Researcher: The target is a DUF5659 domain-containing protein from Geobacteraceae: MAMNQHSAFVMKDQNTSIIEDTYLLAALLTFDPSIKYFPKRDSTGRVSFEVYGKIADQMRRLYDGESAPVSSYISNLKALRSAIFALKSTFKK

The starting antibody Fv, numbered sequentially along each chain, is: VH: EVQLVQSGAEVKKPGESLKISCKGSGYSLFSLNIAWVRQMPGKGLEWMGMILMFFGFVRYSPSFQGQVTISADKSITTAYLQWSSLKASDTAMYYCARRVTRGGKKDQYWGQGTLVTVSS VL: DIVMTQTPLSSPVTLGQPASISCRSSQSLQYYGDTHYLSWLQQRPGQPPRLLIYKASNRYSGVPDRFSGSGAGTDFTLKISRVEAEDVGVYYCMQNYDFTHTFGGGTKVEIK

The two are predicted to dock like this:
């Protein structure tokens, strides 16, 4: 078992990832709006996103310090938070 | 315009702690990324790790995982490299570096280096 | 970790003559089409490193056109078409294909 510096992010392959961190996923979506994401709830009630797209490339852009529009980032963050809230609402019922 | 200014040279004894700094200027929120690179006397460059300041993510080279701590104070755009117990083998020049990409144009900035001397 | 192997270790060159530096990676650095995540750095004596080439063949801003990068997959080359006195220093390849970056061992270019 390794302590993974990217524990909020697990890359399954070049185009498929599991991402728990909404701030991270919002940044990736801001770099590449074509990325698809599907919220999932695990048995403990935690929400993560199954993410499809060129995630490795967007991660490299992030590590290279590429700039992104703040308004797009905020919009993506709000959309992700809404998706989490909607999923948890079905859990409450 | 981005400049990286590192803290001054250090002379330490084995077993002492140390925290050196790298202060940046001119930044965007997502691009607050600092890498640390070691160069032992007469030797090549070694990538130690980096921090994405906005997210608080730190990535270490396996050779340095558990040997140093990389951290930051993003309110003053400063990254840190820290040892809890220095060894003589930590004697080296330490550089910080930052990459920035704007409109597809890549820029790279390096600090002036911090010489750390650890002698018994 | 991706191991980067540079040759030669030292390249003494007559002024005005070409120099060629080789870098081999332990795995392919190619991602998405023709993109190769390899950089070349120069470190002049007593100075911090500086970027020369990124993505295998792209010259960084302000780098003279006598520097060129080429290669694909696992084999990459930096060429200096006509070595000048200011080109003395150590040259490193570096991969940023993996999120854990690694450097080659360096090649010292010196005037003979």

Modeller: All structures here, and all gains or losses in binding, are computed rather than measured.

Researcher: The first candidate is heavy R59E, in CDR-H2, where the arginine rests against target Q5. Does it gain or lose predicted affinity compared with the starting design, our reference?

Modeller: It loses predicted affinity, so the reference stays. The candidate cannot be placed on the target with confidence, which leaves no new contacts to read. Glutamate shortens the side chain and reverses its charge, and either might matter.

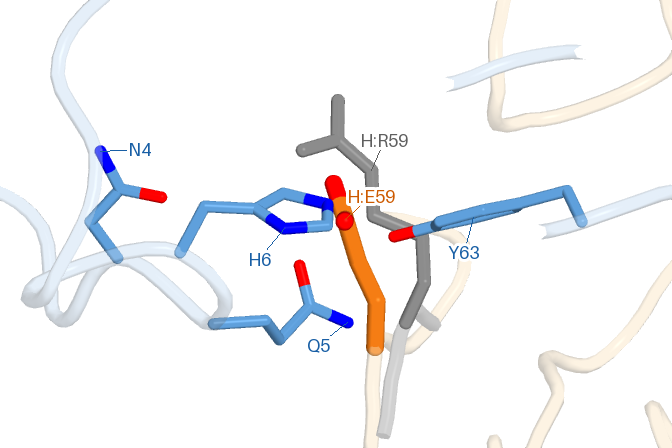
Heavy R59E laid onto the reference pose near target N4, Q5, H6 and Y63, with the old side chain gray, the new one orange and target residues blue. Dashes in these pictures mark polar contacts in a single prediction; the description keeps to bonds found in a majority of the models.

Researcher: Light Y97, in CDR-L3, hydrogen-bonds to target R60 through its backbone. What happens to modelled binding with Y97F?

Modeller: It improves, and this becomes the reference. The backbone bond survives, as it needs no hydroxyl. The light N96 backbone now also bonds to R60, while target D64 gains a salt bridge from heavy K106 and a hydrogen bond from heavy T101. Heavy L52 loses touch with target L62. Removing the hydroxyl may let the neighbouring loops settle better.

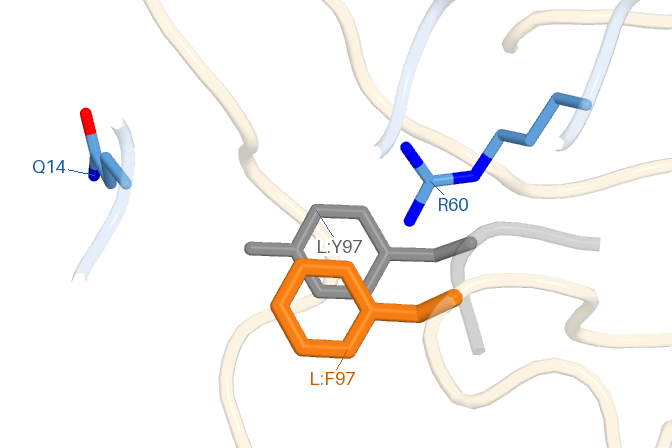
Light Y97F beside target Q14 and R60.

Researcher: Heavy S31, in CDR-H1, lies against target G65. Is S31N predicted to help or hurt?

Modeller: Neither, so serine stays. Asparagine touches the same glycine, and light F99 picks up target M11. The larger amide finds no new hydrogen bond, which may be why it adds nothing.

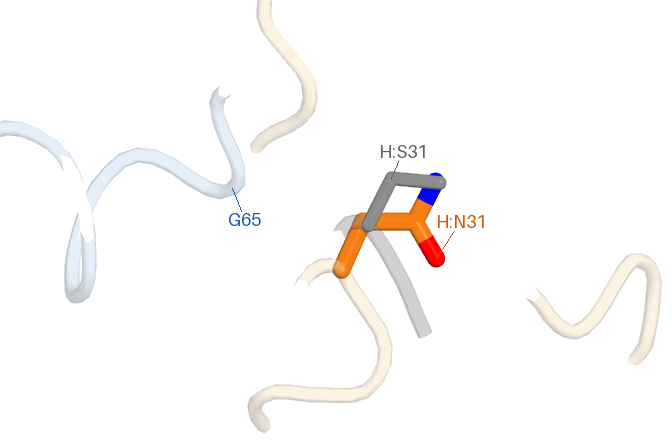
Heavy S31N next to target G65.

Researcher: In the current reference, heavy R59 only grazes target H6 and Y63. With R59I, is modelled binding tightened or loosened?

Modeller: Loosened greatly, by the look of the prediction, and arginine stays. No reliable pose emerges. Both an acidic and a branched hydrophobic replacement fare badly, suggesting that arginine's length or positive charge matters, though its faint contacts don't explain so large a loss.

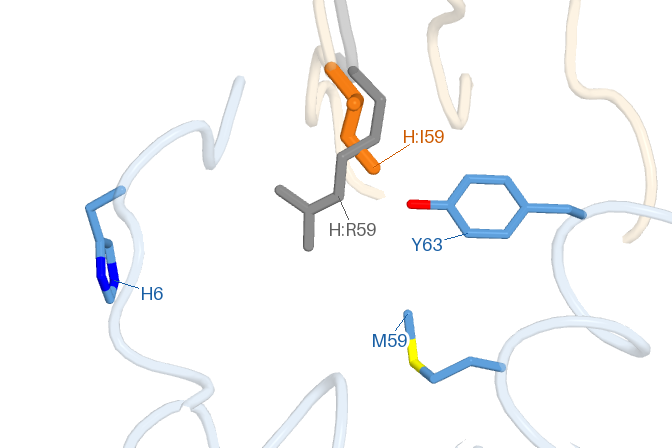
Heavy R59I laid onto the reference pose, with target H6, M59 and Y63.

Researcher: Heavy R99, in CDR-H3, sits against target D64 and forms a salt bridge with it. Is it true that R99T would leave predicted binding unaffected?

Modeller: Yes, essentially unaffected, and the reference stands. Threonine merely brushes target D64 and G65. Light N96 trades its bond to target R60 for one to D64, among other small shifts. The lost salt bridge seems dispensable, perhaps because heavy K106 still pairs with that aspartate.

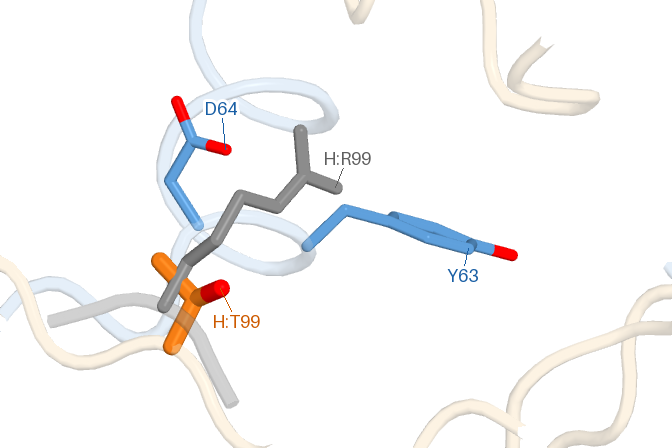
Heavy R99T near target Y63 and D64.

Researcher: Its neighbour, heavy V100, lightly touches target D64 and G65. Would V100D be a gain or a loss for computed binding?

Modeller: A large loss, so valine stays. There is no trustworthy pose to inspect. A plausible cause is that the new carboxylate would sit near target D64, where like charges repel and shedding water is costly.

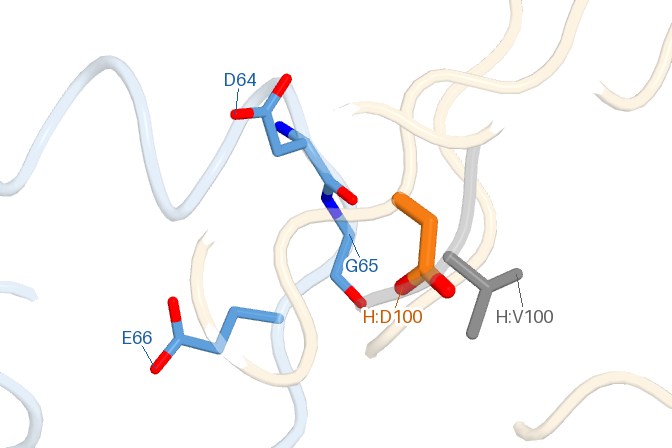
Heavy V100D laid onto the reference pose beside target D64, G65 and E66.

Researcher: Heavy L29, in CDR-H1, just reaches target V70 and Y73. Does the L29D candidate gain or lose predicted affinity?

Modeller: It gains, and becomes the reference. The aspartate has no stable contact with the target in this model, so the benefit may be indirect, through the loop's shape. Heavy L52 regains target L62, the light F97 backbone bonds to target Q14, and light F99 meets target M11. Heavy T101 gives up a backbone bond to target S67.

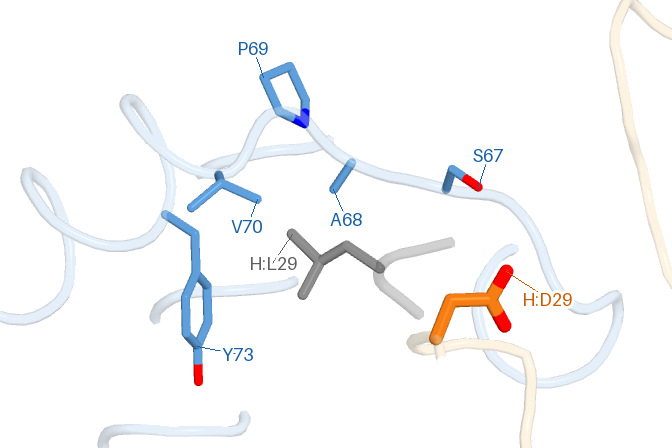
Heavy L29D with target S67, A68, P69, V70 and Y73.

Researcher: Heavy F55, in CDR-H2, nestles against target Y23, L24, A27 and L62, while heavy D107, in CDR-H3, makes no lasting contact. What happens to predicted binding with F55L+D107R?

Modeller: It improves, and both mutations enter the reference. Leucine keeps target A27 and L62, exchanging Y23 and L24 for Y73, and the arginine makes no lasting contact either. Heavy F30 reaches target A27, heavy S31 bonds to the target E66 backbone, and heavy Q65 meets target Q5. Some contacts go, including the bond from light Y37 to target D57. The smaller leucine might let CDR-H1 sit closer, but neither mutation can be credited alone.

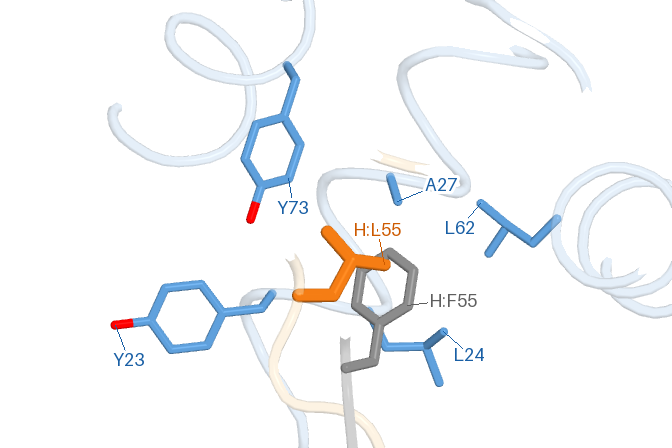
Heavy F55L among target Y23, L24, A27, L62 and Y73.

Researcher: In this reference, heavy D29 touches target S67 and hydrogen-bonds to it. Is D29V expected to help or hurt?

Modeller: It hurts badly in the prediction, so aspartate stays. Valine holds no steady contact, and heavy F30 comes away from target A27, T30 and F31. The bond from light Y37 to target D57 returns without making up for that. The aspartate may help hold its neighbour's ring against the target helix.

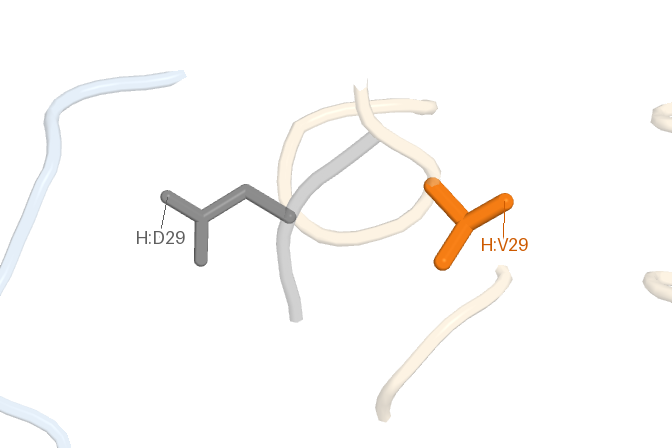
Heavy D29V, with the reference binder laid onto the new pose and no target residue close enough to draw.

Researcher: Heavy F30 lies against target A27, T30, F31, L62 and A68, and heavy L55 against A27, L62 and Y73. With F30L+L55M, is modelled binding tightened or loosened?

Modeller: Much loosened, it appears, and neither mutation is kept. Methionine contacts target Y23, A27 and L62, but leucine at heavy 30 finds no stable partner, and heavy S31 loses target L62, G65 and E66. Removing the broad aromatic ring is the likelier cause, though the methionine could contribute.

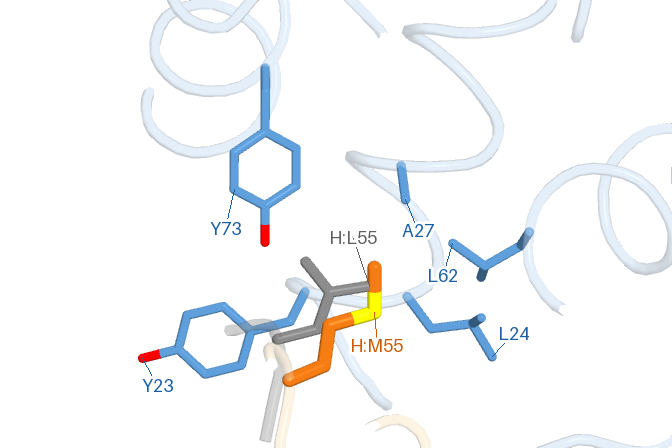
Heavy L55M among target Y23, L24, A27, L62 and Y73.

Researcher: Returning to heavy D29 and its bond to target S67, is it true that D29Y would leave predicted binding unaffected?

Modeller: No, predicted binding drops sharply, and the reference holds. Tyrosine makes no lasting contact, and heavy F30 again loses target A27, T30 and F31. Valine and tyrosine differ greatly in size yet do similar damage, which points to the missing aspartate more than to bulk.

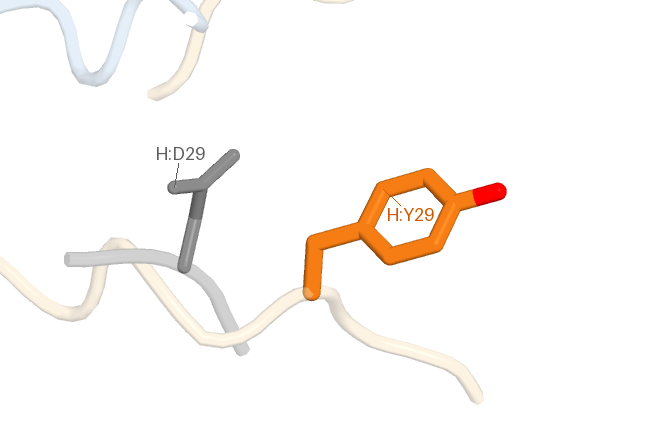
Heavy D29Y, with the reference binder laid onto the new pose and no target residue near enough to show.

Researcher: Heavy F57, in CDR-H2, covers target L24 and M59, and the light F97 backbone bonds to target R60. Would heavy F57I + light F97A be a gain or a loss for computed binding?

Modeller: A large loss, so both phenylalanines stay. Isoleucine keeps L24 but loses M59, and alanine keeps the backbone bond. Elsewhere, heavy S31 leaves target L62 and heavy L55 leaves A27, while heavy F30 gains Y73. Losing two rings may leave gaps both at the interface and within the antibody, but their shares cannot be separated.

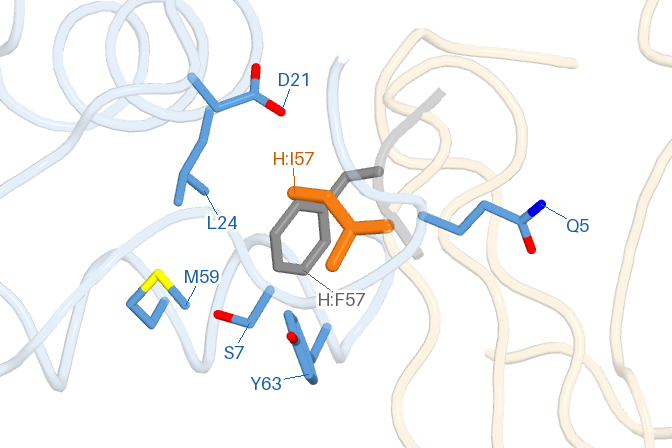
Heavy F57I with target Q5, S7, D21, L24, M59 and Y63.

Researcher: Heavy V100 now shares a backbone-to-backbone hydrogen bond with target D64. Does V100I gain or lose predicted affinity?

Modeller: Neither; predicted affinity is conserved, and valine remains. Isoleucine only skims target D64 and G65, and the contacts of heavy Q65 with target Q5 and light Y31 with target A56 lapse. The position seems to accept a slightly larger hydrophobic side chain far more readily than aspartate's charge.

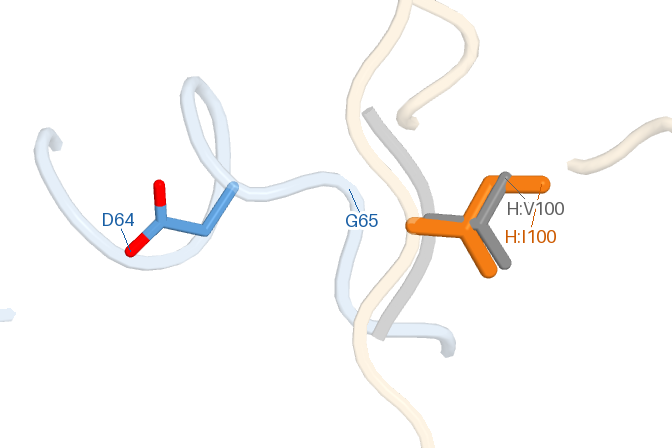
Heavy V100I beside target D64 and G65.

Researcher: Heavy T101, in CDR-H3, bonds to the backbone of target D64 and G65 and touches E66. Light F99, in CDR-L3, lies against target A56, M59, R60 and Y63, and its backbone bonds to Y63. What happens to modelled binding with heavy T101K + light F99W?

Modeller: It gets far weaker, and the pair is dropped. No dependable pose is found. Lysine lacks threonine's short reach to the target backbone through a hydroxyl, and tryptophan may crowd the helix. Either or both could be responsible.

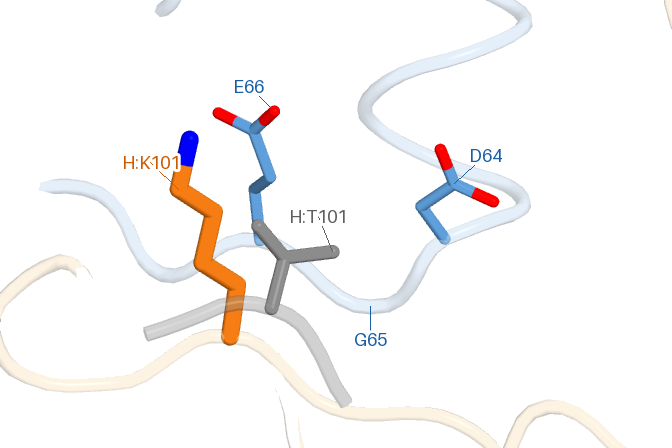
Heavy T101K near target D64, G65 and E66.

Researcher: Heavy D29 bonds to target S67, and the light F97 backbone to target R60. Is heavy D29E + light F97Y predicted to help or hurt?

Modeller: It hurts a great deal, leaving the reference unchanged. Tyrosine keeps the backbone bond, but glutamate has no stable contact. Heavy S31 loses target L62, and heavy L55 loses A27 and Y73. Glutamate may be too long despite its matching charge. However, tyrosine at light 97 already compares poorly with phenylalanine, so glutamate cannot take all the blame.

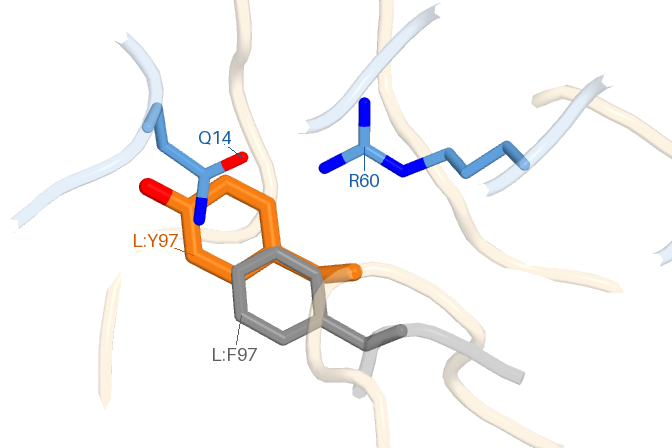
Light F97Y beside target Q14 and R60.

Researcher: Which design is best overall?

Modeller: The one carrying heavy L29D+F55L+D107R and light Y97F. It is predicted to bind far better than the start, with moderate confidence in its interface. Its sequence is: VH: EVQLVQSGAEVKKPGESLKISCKGSGYSDFSLNIAWVRQMPGKGLEWMGMILMFLGFVRYSPSFQGQVTISADKSITTAYLQWSSLKASDTAMYYCARRVTRGGKKRQYWGQGTLVTVSS VL: DIVMTQTPLSSPVTLGQPASISCRSSQSLQYYGDTHYLSWLQQRPGQPPRLLIYKASNRYSGVPDRFSGSGAGTDFTLKISRVEAEDVGVYYCMQNFDFTHTFGGGTKVEIK

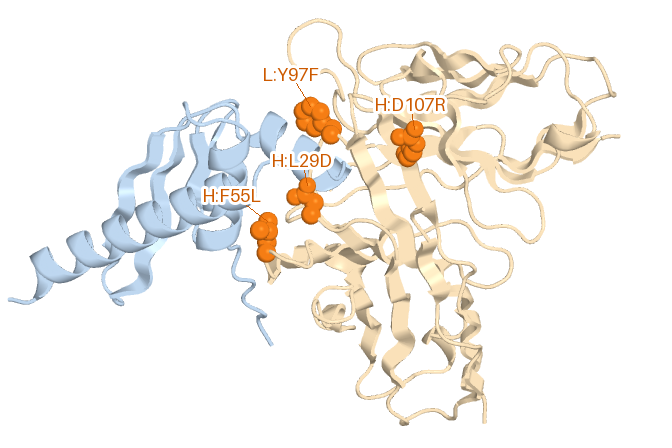
The whole final complex, with the target pale blue, the binder pale orange and side chains that differ from the start as orange spheres.

Researcher: What does this target want from a binder?

Modeller: The predictions favor hydrophobic cover for its helices: heavy F30 and L55 around target A27 and L62, heavy F57 on L24 and M59, and light F99 on M59, R60 and Y63. Evidence for these side chains comes from contacts and paired mutations. Alongside, they favor polar partners for target D64 to S67, supplied by heavy T101, K106, S31 and especially D29, which appears to support heavy F30. They also prefer phenylalanine to tyrosine at light 97, and arginine at heavy 59 for reasons the contacts leave unclear.

Heavy 31 tolerates asparagine, heavy 99 threonine and heavy 100 isoleucine. The predictions argue against replacing heavy D29 or R59, putting an acid at heavy 100 beside target D64 and, less certainly, shrinking the rings at heavy 30 and 57 or enlarging heavy 101 and light 99.